Student: The target is a bacterial nucleoid-associated protein: MAKLALLQKKIGNHKIEHEGDGVKAVVTGDGKLKELWIDGENYNKAVKVINEAITTAQKYAAEEMKGSMGELSKILGSLPKSS

The starting minibinder is: SEEDIEMLKKIAKVSMGGLKDAKELVKEIPKEEGKLSEKLDDKIDKVFEELRKGMDEFYEELFKELENS

Predicted starting complex, target first:
């Protein structure tokens, strides 16, 4: 449990980047886009929108997994969602 | 442990899905019409393929650390 939590922190902090043909992108180990440059232009507004969409989609995918594994949902989902 | 390995597999799967989603959303970014838009998809595909390889290597190392501990 503690080892996995440390790995999750490492995953969220680890950056992977590449640049080719005027396109540069930086993501973190959790698949979230951090930087996007096209022909020297920064696309920070688009990155923010993309990250919000990805975060929402990842949250729904994790919720579906919990629903398919009801026991896992009970362990992980101790926080009320509403009210 | 086996539970930690299974959880890391889930994290990796969600993370790879996020990378794929990011690539597709980047392709939808409006761009000034002109000569660059037709080739941009290929450039984006190439960059994100290298990002995917980097993520594969990163998770491979994490799995090894977890299995060897």
């Amino acid at each position: 449990m503690a080892k996995l939590a440390l790995l999750q922190k490492k995953i969220g902090n680890h950056k992977i980047e590449h640049e080719g043909d005027g396109v540069k992108a930086v993501v973190t180990g959790d698949g979230k886009l951090k930087e996007l440059w096209i022909d020297g232009e920064n696309y920070n507004k688009a990155v923010k929108v993309i990250n919000e969409a990805i975060t929402t989609a990842q949250k729904y995918a994790a919720e579906e997994m919990k629903g398919s594994m009801g026991e896992l949902s009970k362990i992980l989902g101790s926080l009320p969602k509403s009210s | 442990s086996e539970e930690d390995i299974e959880m890391l597999k889930k994290i990796a799967k969600v993370s790879m899905g996020g990378l794929k989603d990011a690539k597709e959303l980047v392709k939808e970014i409006p761009k000034e019409e002109g000569k660059l838009s037709e080739k941009l998809d290929d450039k984006i595909d190439k960059v994100f393929e290298e990002l995917r390889k980097g993520m594969d290597e990163f998770y491979e190392e994490l799995f090894k650390e977890l299995e060897n501990s």

Tutor: Every structure and binding outcome here comes from computational prediction, not from measurement.

Student: Would you expect mutating the binder's leucine 66 to isoleucine to loosen its hold?

Tutor: No, the predicted hold is about the same. Leu66, late in the second helix, rests against target Lys3 and Leu7, while isoleucine only grazes Leu7, suggesting these contacts matter little. The starting design remains the incumbent.

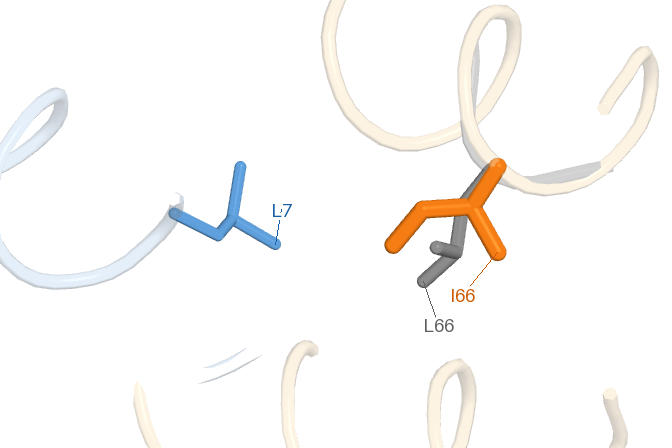
Leucine 66 to isoleucine near target Leu7, with the old side chain gray, the new one orange and target residues blue. Each close-up shows one of several predicted models, with close polar atoms joined by dashes; the text follows the consensus of the predictions, so the two can differ.

Student: Gain, loss or no change from valine 14 to alanine, glutamate 49 to serine and phenylalanine 58 to leucine?

Tutor: A predicted gain, making this the incumbent. Position 14 leaves target Gln58, and position 49 has no lasting contact either way. Phe58 meets target Lys10, Ile11, His14 and Gly29, whereas leucine keeps only His14. Binder Asp21 gains target Ile54, but the contacts don't explain the improvement or single out a mutation.

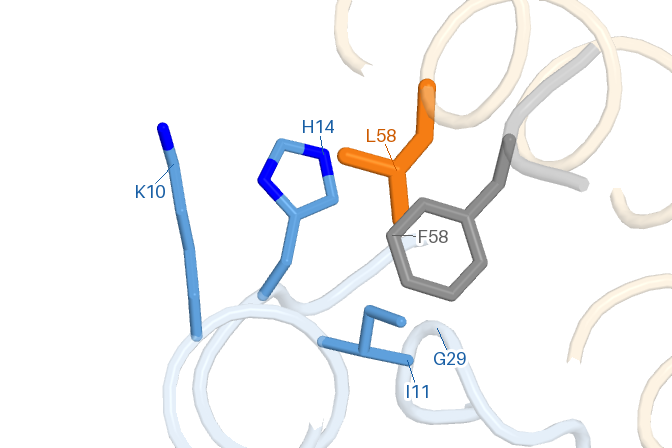
Phenylalanine 58 to leucine beside target Lys10, Ile11, His14 and Gly29.

Student: Does the glycine 18 to glutamine variant bind more tightly than the incumbent?

Tutor: Yes, it is predicted to, and it takes over. Glycine, in the first helix, hardly reaches target Gly31 and Ile54. Glutamine lies against both and hydrogen-bonds to target Gln58 and the backbone of target Asp30. It probably fills a gap with polar edges, and it also suits a helix better than glycine.

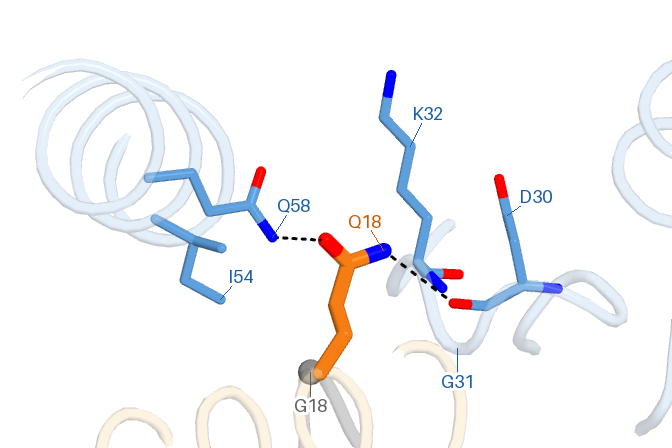
Glycine 18 to glutamine among target Asp30, Gly31, Ile54 and Gln58.

Student: Are leucine 25 to methionine, phenylalanine 48 to alanine and leucine 62 to tryptophan tolerated together?

Tutor: No, predicted affinity falls sharply, and the binder cannot be placed reliably. In the incumbent, Leu25 covers target Ile50 and Ile54, Phe48 brushes target Ala25 and Leu33, and Leu62 meets target Lys10 and Ile11. Tryptophan may crowd its site, or alanine may hollow out the binder's core.

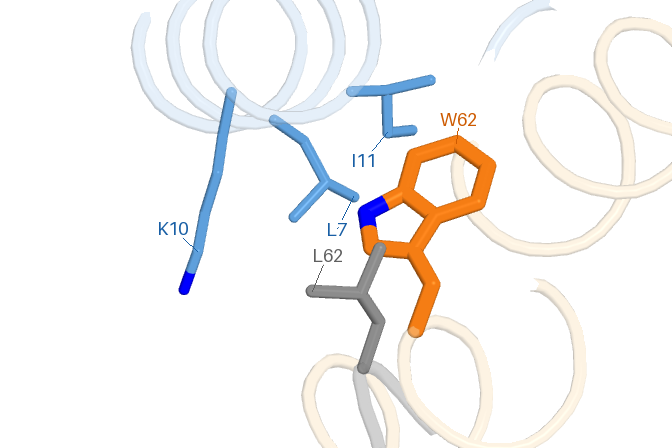
Leucine 62 to tryptophan, overlaid on the earlier pose, near target Leu7, Lys10 and Ile11.

Student: Is it correct that leucine 25 to phenylalanine, valine 47 to lysine and leucine 58 to aspartate outperform the incumbent?

Tutor: Incorrect; the variant is predicted to underperform badly. Phe25 keeps the same partners, Lys47 adds target Glu19 to His18 and Val23, and Asp58 trades target His14 and Gly29 for Ile11. The binder shifts, breaking both Gln18 hydrogen bonds. Placing charges against hydrophobic side chains is a plausible cost.

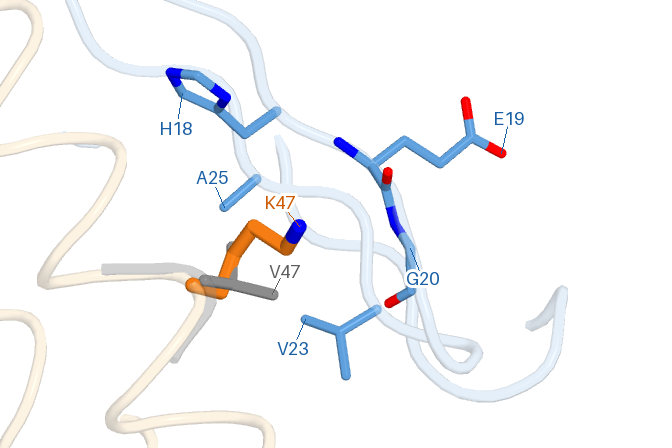
Valine 47 to lysine beside target His18, Glu19 and Val23.

Student: Would you expect leucine 8 to valine, glycine 54 to aspartate and tyrosine 59 to alanine to loosen the hold?

Tutor: Yes, the modelled hold loosens greatly. Position 8 makes only glancing contact either way. Asp54 hydrogen-bonds to target His18 but presses a charge against target Ile16. Ala59 loses tyrosine's contact with target Ile11 and its hydrogen bond to the target's Gly29 backbone, which may outweigh the new bond.

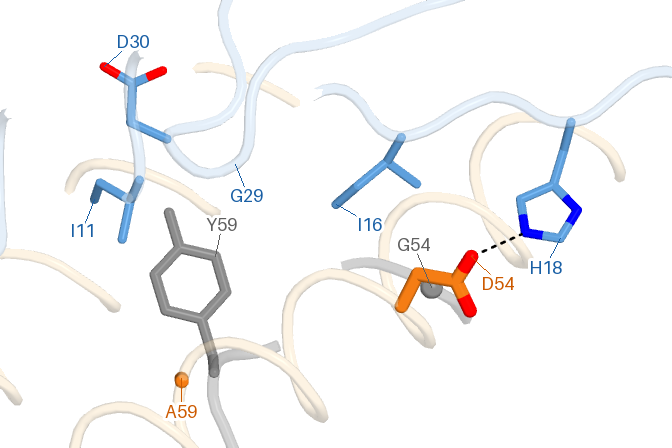
Glycine 54 to aspartate and tyrosine 59 to alanine near target Ile11, Ile16, His18 and Gly29.

Student: Gain, loss or no change from isoleucine 11 to valine?

Tutor: No real change is predicted, so the incumbent stays. Binder Ile11 leans on target Gln8, while the shorter valine just skims target Gln8 and Ile11. A slightly smaller hydrophobic side chain seems sufficient here.

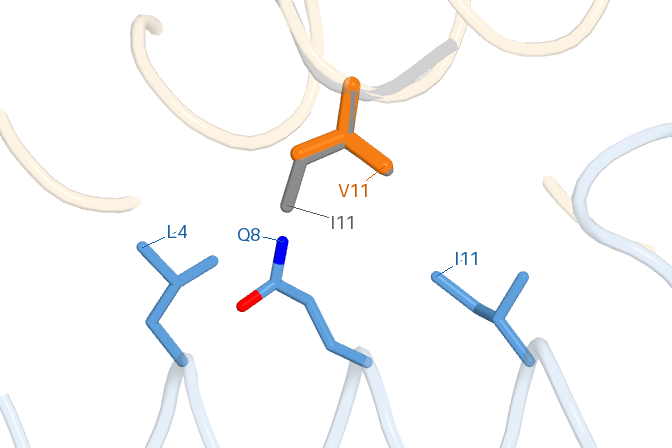
Isoleucine 11 to valine beside target Leu4, Gln8 and Ile11.

Student: Does the valine 47 to phenylalanine variant bind more tightly?

Tutor: No, predicted binding is far weaker. The ring keeps valine's contacts with target His18 and Val23 and adds Glu19. However, binder Leu51 loses target His18, and binder Gln18 loses its bond to target Asp30. The rigid ring may prop the second helix away from the target's strands.

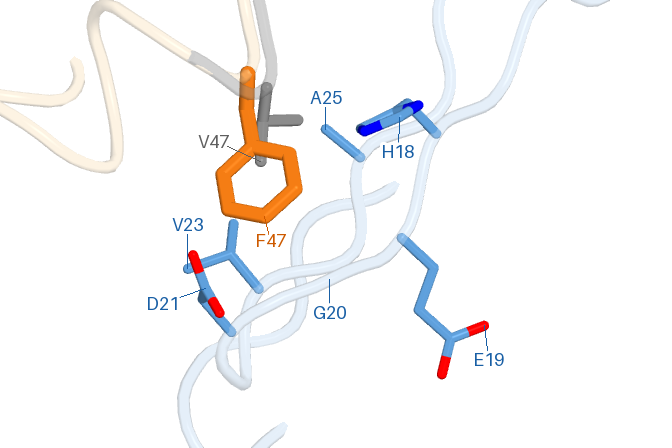
Valine 47 to phenylalanine beside target His18, Glu19 and Val23.

Student: Is aspartate 21 to asparagine tolerated without loss of affinity?

Tutor: Yes, predicted affinity is essentially unchanged, and the incumbent stands. Both similarly sized side chains touch target Ile54 from the first helix, so the negative charge appears dispensable.

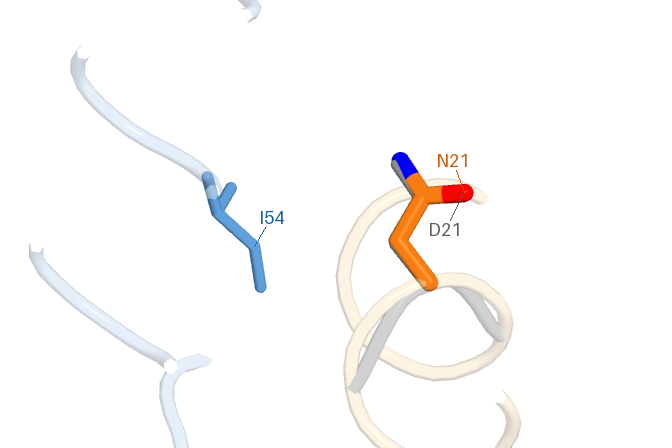
Aspartate 21 to asparagine beside target Ile54.

Student: Is it correct that isoleucine 29 to valine outperforms the incumbent?

Tutor: Incorrect; predicted performance is on par, so isoleucine stays. It touches target Tyr43, Ala46 and Ile50, and valine retains the first two. Binder Leu25 also covers target Ile50, perhaps making that loss affordable.

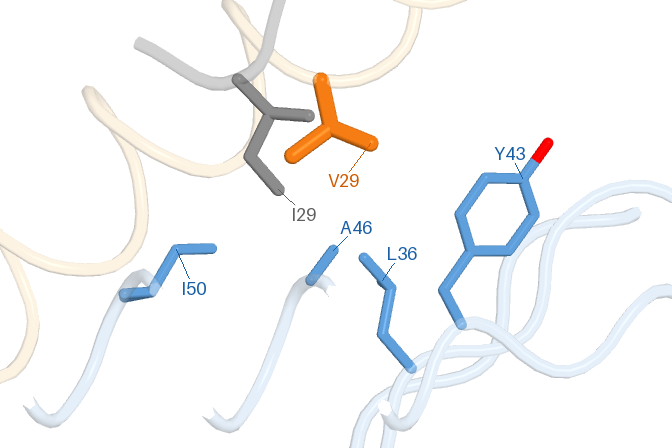
Isoleucine 29 to valine near target Tyr43, Ala46 and Ile50.

Student: Would you expect isoleucine 11 to lysine, leucine 36 to glutamine and methionine 55 to glutamate to loosen the hold?

Tutor: Yes, it loosens in the prediction. Lys11 lets go of target Gln8, and loop position 36 stays off the interface. Glu55 keeps methionine's contact with target Ile16 and hydrogen-bonds to the target's Gly31 backbone, but binder Gln18 loses its bond to target Asp30. The new bond may not repay partly burying a charge.

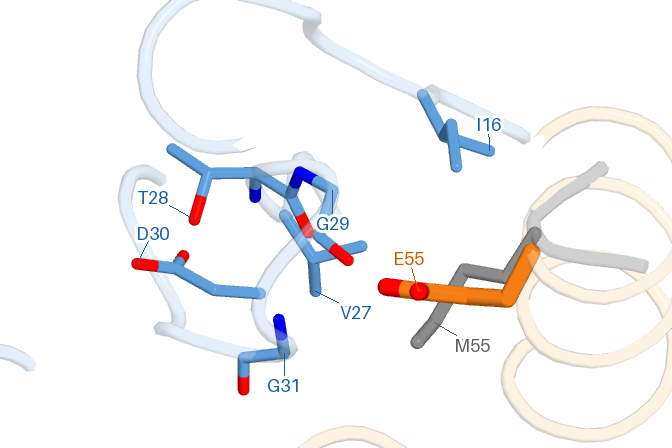
Methionine 55 to glutamate near target Ile16, Gly29 and Gly31.

Student: Gain, loss or no change from aspartate 4 to glutamate, leucine 19 to proline and lysine 31 to proline?

Tutor: A large predicted loss, with no trustworthy arrangement of the complex. In the incumbent, Asp4 grazes target Lys3, Leu19 sits on target Val27, and Lys31 has no stable target contact. Proline lacks the backbone hydrogen a helix needs, so the prolines probably distort the first helix.

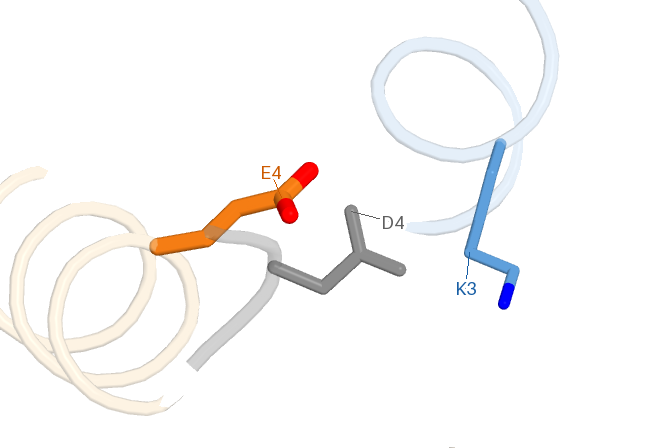
Aspartate 4 to glutamate, overlaid on the earlier pose, near target Lys3.

Student: Does a variant with lysine 31 to arginine, leucine 40 to valine and glutamate 50 to methionine bind more tightly?

Tutor: No, predicted binding is much weaker, and the binder docks differently. Arg31 stays clear of the target, while position 40 moves from target Val23 and Ile38 to Tyr43 and Ala46. Glu50 touches only target His18, but methionine also reaches Glu19, Gly20, Val23 and Ala25. These additions may reflect displacement more than improved fit.

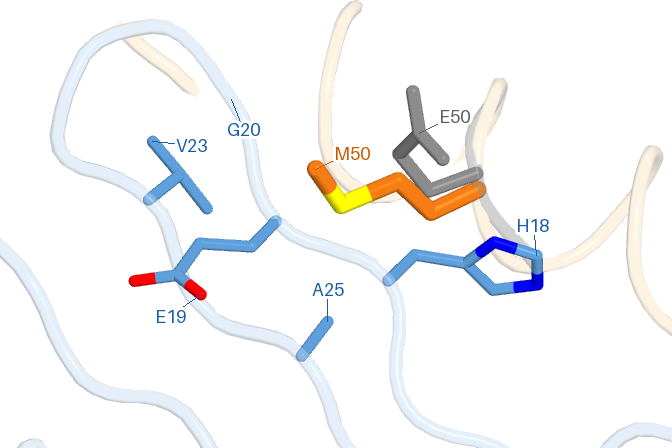
Glutamate 50 to methionine near target His18, Val23 and Ala25, with the old binder overlaid on the new pose.

Student: Is glutamate 50 to methionine tolerated alone?

Tutor: No, this mutation suffices for a steep drop in predicted affinity. Methionine makes the same added contacts and the binder shifts, with its Ile11 leaving target Gln8 and its Ser15 and Gln18 losing their links to target Asp30. Methionine may settle into that hydrophobic patch at the first helix's expense.

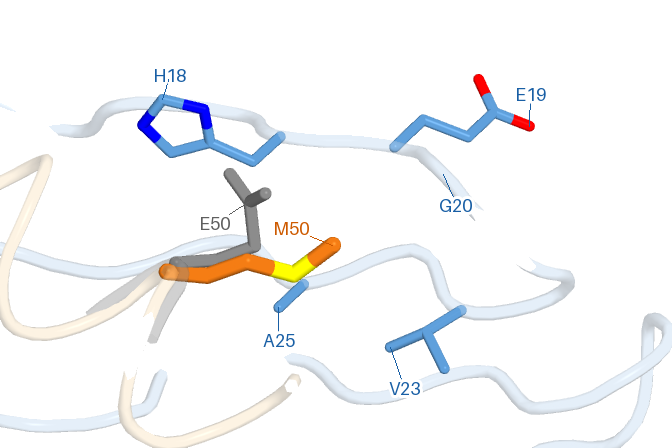
Glutamate 50 to methionine alone, beside target His18, Glu19, Gly20, Val23 and Ala25.

Student: Is it correct that valine 47 to histidine, glutamate 50 to tryptophan and leucine 51 to isoleucine outperform the incumbent?

Tutor: Incorrect; they are predicted to underperform. His47 gains hydrogen bonds to target His18 and the target's Gly20 backbone, and Trp50 stays on target His18. Leu51 spans target Ile16, Glu17, His18, Ala25 and Val27, whereas isoleucine misses Glu17 and His18. Its branching near the backbone may fit less well, though any of the three could be responsible.

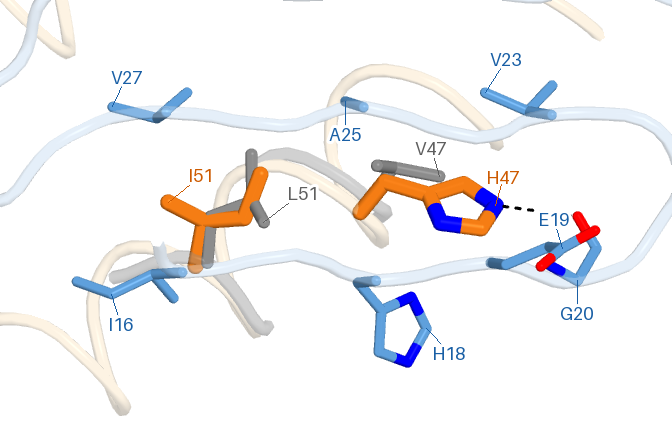
Leucine 51 to isoleucine and valine 47 to histidine near target Ile16, His18, Gly20 and Val27.

Student: Would you expect glutamine 18 to aspartate, valine 26 to lysine and methionine 55 to glycine to loosen the hold?

Tutor: Yes, the predicted hold loosens drastically, leaving the binder's placement uncertain. Aspartate is shorter than glutamine and could repel target Asp30. Lysine puts a charge where valine meets target Leu36, and glycine removes the side chain covering target Ile16 and Gly31. Each could contribute.

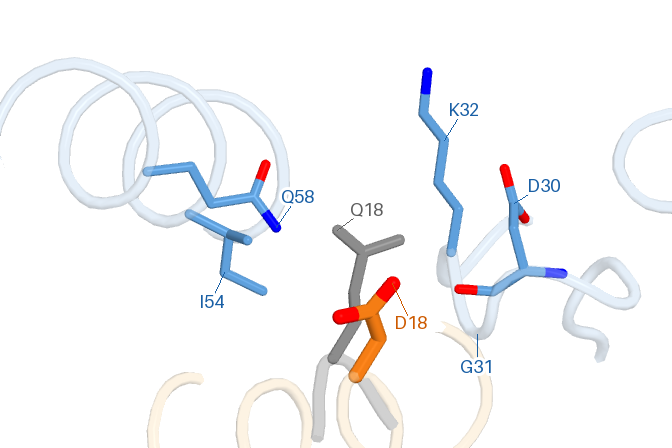
Glutamine 18 to aspartate, overlaid on the earlier pose, near target Asp30, Ile54 and Gln58.

Student: Gain, loss or no change from proline 30 to valine, valine 47 to leucine and leucine 62 to methionine?

Tutor: A predicted gain, and this becomes the incumbent. Val30 brushes target Ile38 and Tyr43, which proline does not, and may steady the first helix. Leu47 adds target Lys24 and Ala25 without reaching toward Glu19 as lysine, phenylalanine and histidine do. Met62 adds target Leu7 to Lys10 and Ile11. Better hydrophobic fit may offset binder Gln18 losing its bond to target Asp30, but the credit can't be divided.

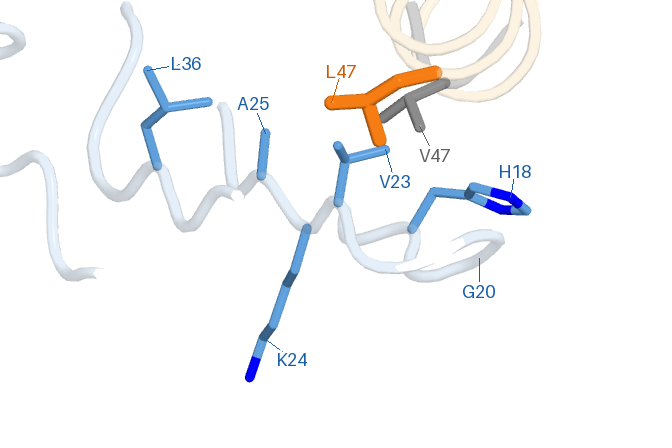
Valine 47 to leucine beside target His18, Val23, Lys24 and Ala25.

Student: Does a variant with leucine 8 to alanine, leucine 40 to phenylalanine and serine 69 to leucine bind more tightly?

Tutor: No, predicted binding is far weaker. Ala8 nearly loses target Leu4, Phe40 adds target Val23 to Ile38, and position 69 stays on target Lys3. Binder Lys43 loses target Val23 and binder Leu51 loses target Ala25, so the ring may crowd its neighbors.

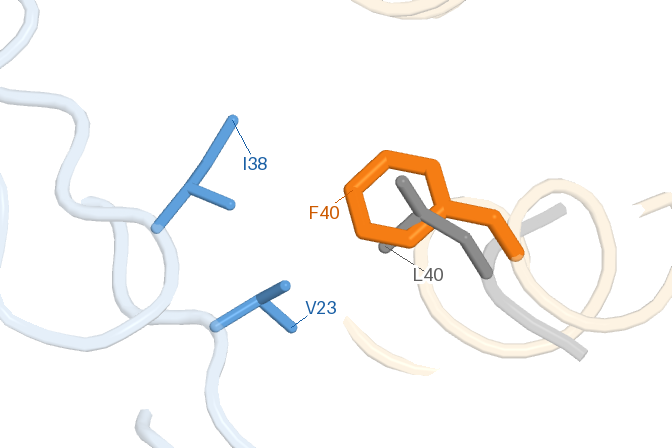
Leucine 40 to phenylalanine beside target Val23 and Ile38.

Student: Are isoleucine 11 to aspartate, leucine 19 to alanine and tyrosine 59 to phenylalanine tolerated?

Tutor: No, much of the predicted affinity is lost. Asp11 hydrogen-bonds to target Gln8, but Ala19 no longer reaches target Val27. Phe59 keeps target Ile11 yet lacks the hydroxyl that bonds to the target's Gly29 backbone. Lost hydrophobic contact and the missing bond could both matter.

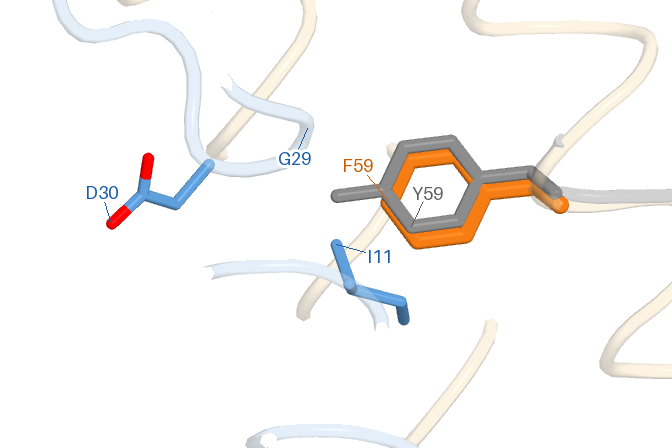
Tyrosine 59 to phenylalanine near target Ile11, Gly29 and Asp30.

Student: Which design is best overall?

Tutor: The incumbent, carrying Ala14, Gln18, Val30, Leu47, Ser49, Leu58 and Met62. It is predicted to bind far better than the starting design, with a confidently modelled interface.

Its sequence is: SEEDIEMLKKIAKASMGQLKDAKELVKEIVKEEGKLSEKLDDKIDKLFSELRKGMDELYEEMFKELENS

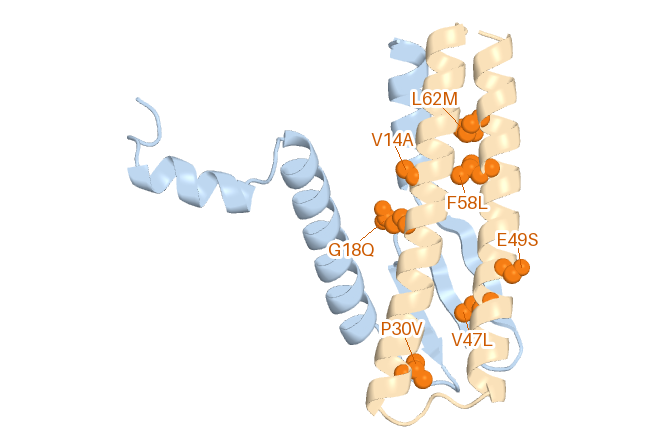
The final complex, with the target pale blue, the binder pale orange and side chains changed from the start as orange spheres.

Student: What does this target want from a binder?

Tutor: The predictions favor hydrophobic side chains of moderate size on both helices. Binder Leu19, Leu25, Val26 and Ile29 cover target Val27, Ile54, Leu36 and Ile50. Binder Leu47, Leu51 and Met55 lie along the target's strands, while Leu58 and Met62 meet target Ile11. Among polar contacts, the best design has Gln18 bonding to target Gln58, Tyr59 bonding to the target's Gly29 backbone, and Glu50 beside target His18. Conservative mutations at binder positions 11, 21, 29 and 66 make little predicted difference.

The clearest things to avoid are phenylalanine at 47 and methionine at 50, each costly alone despite adding contacts. Combined mutations also suggest avoiding charges on hydrophobic patches, new prolines within helices, and cutting large interface side chains down to alanine or glycine.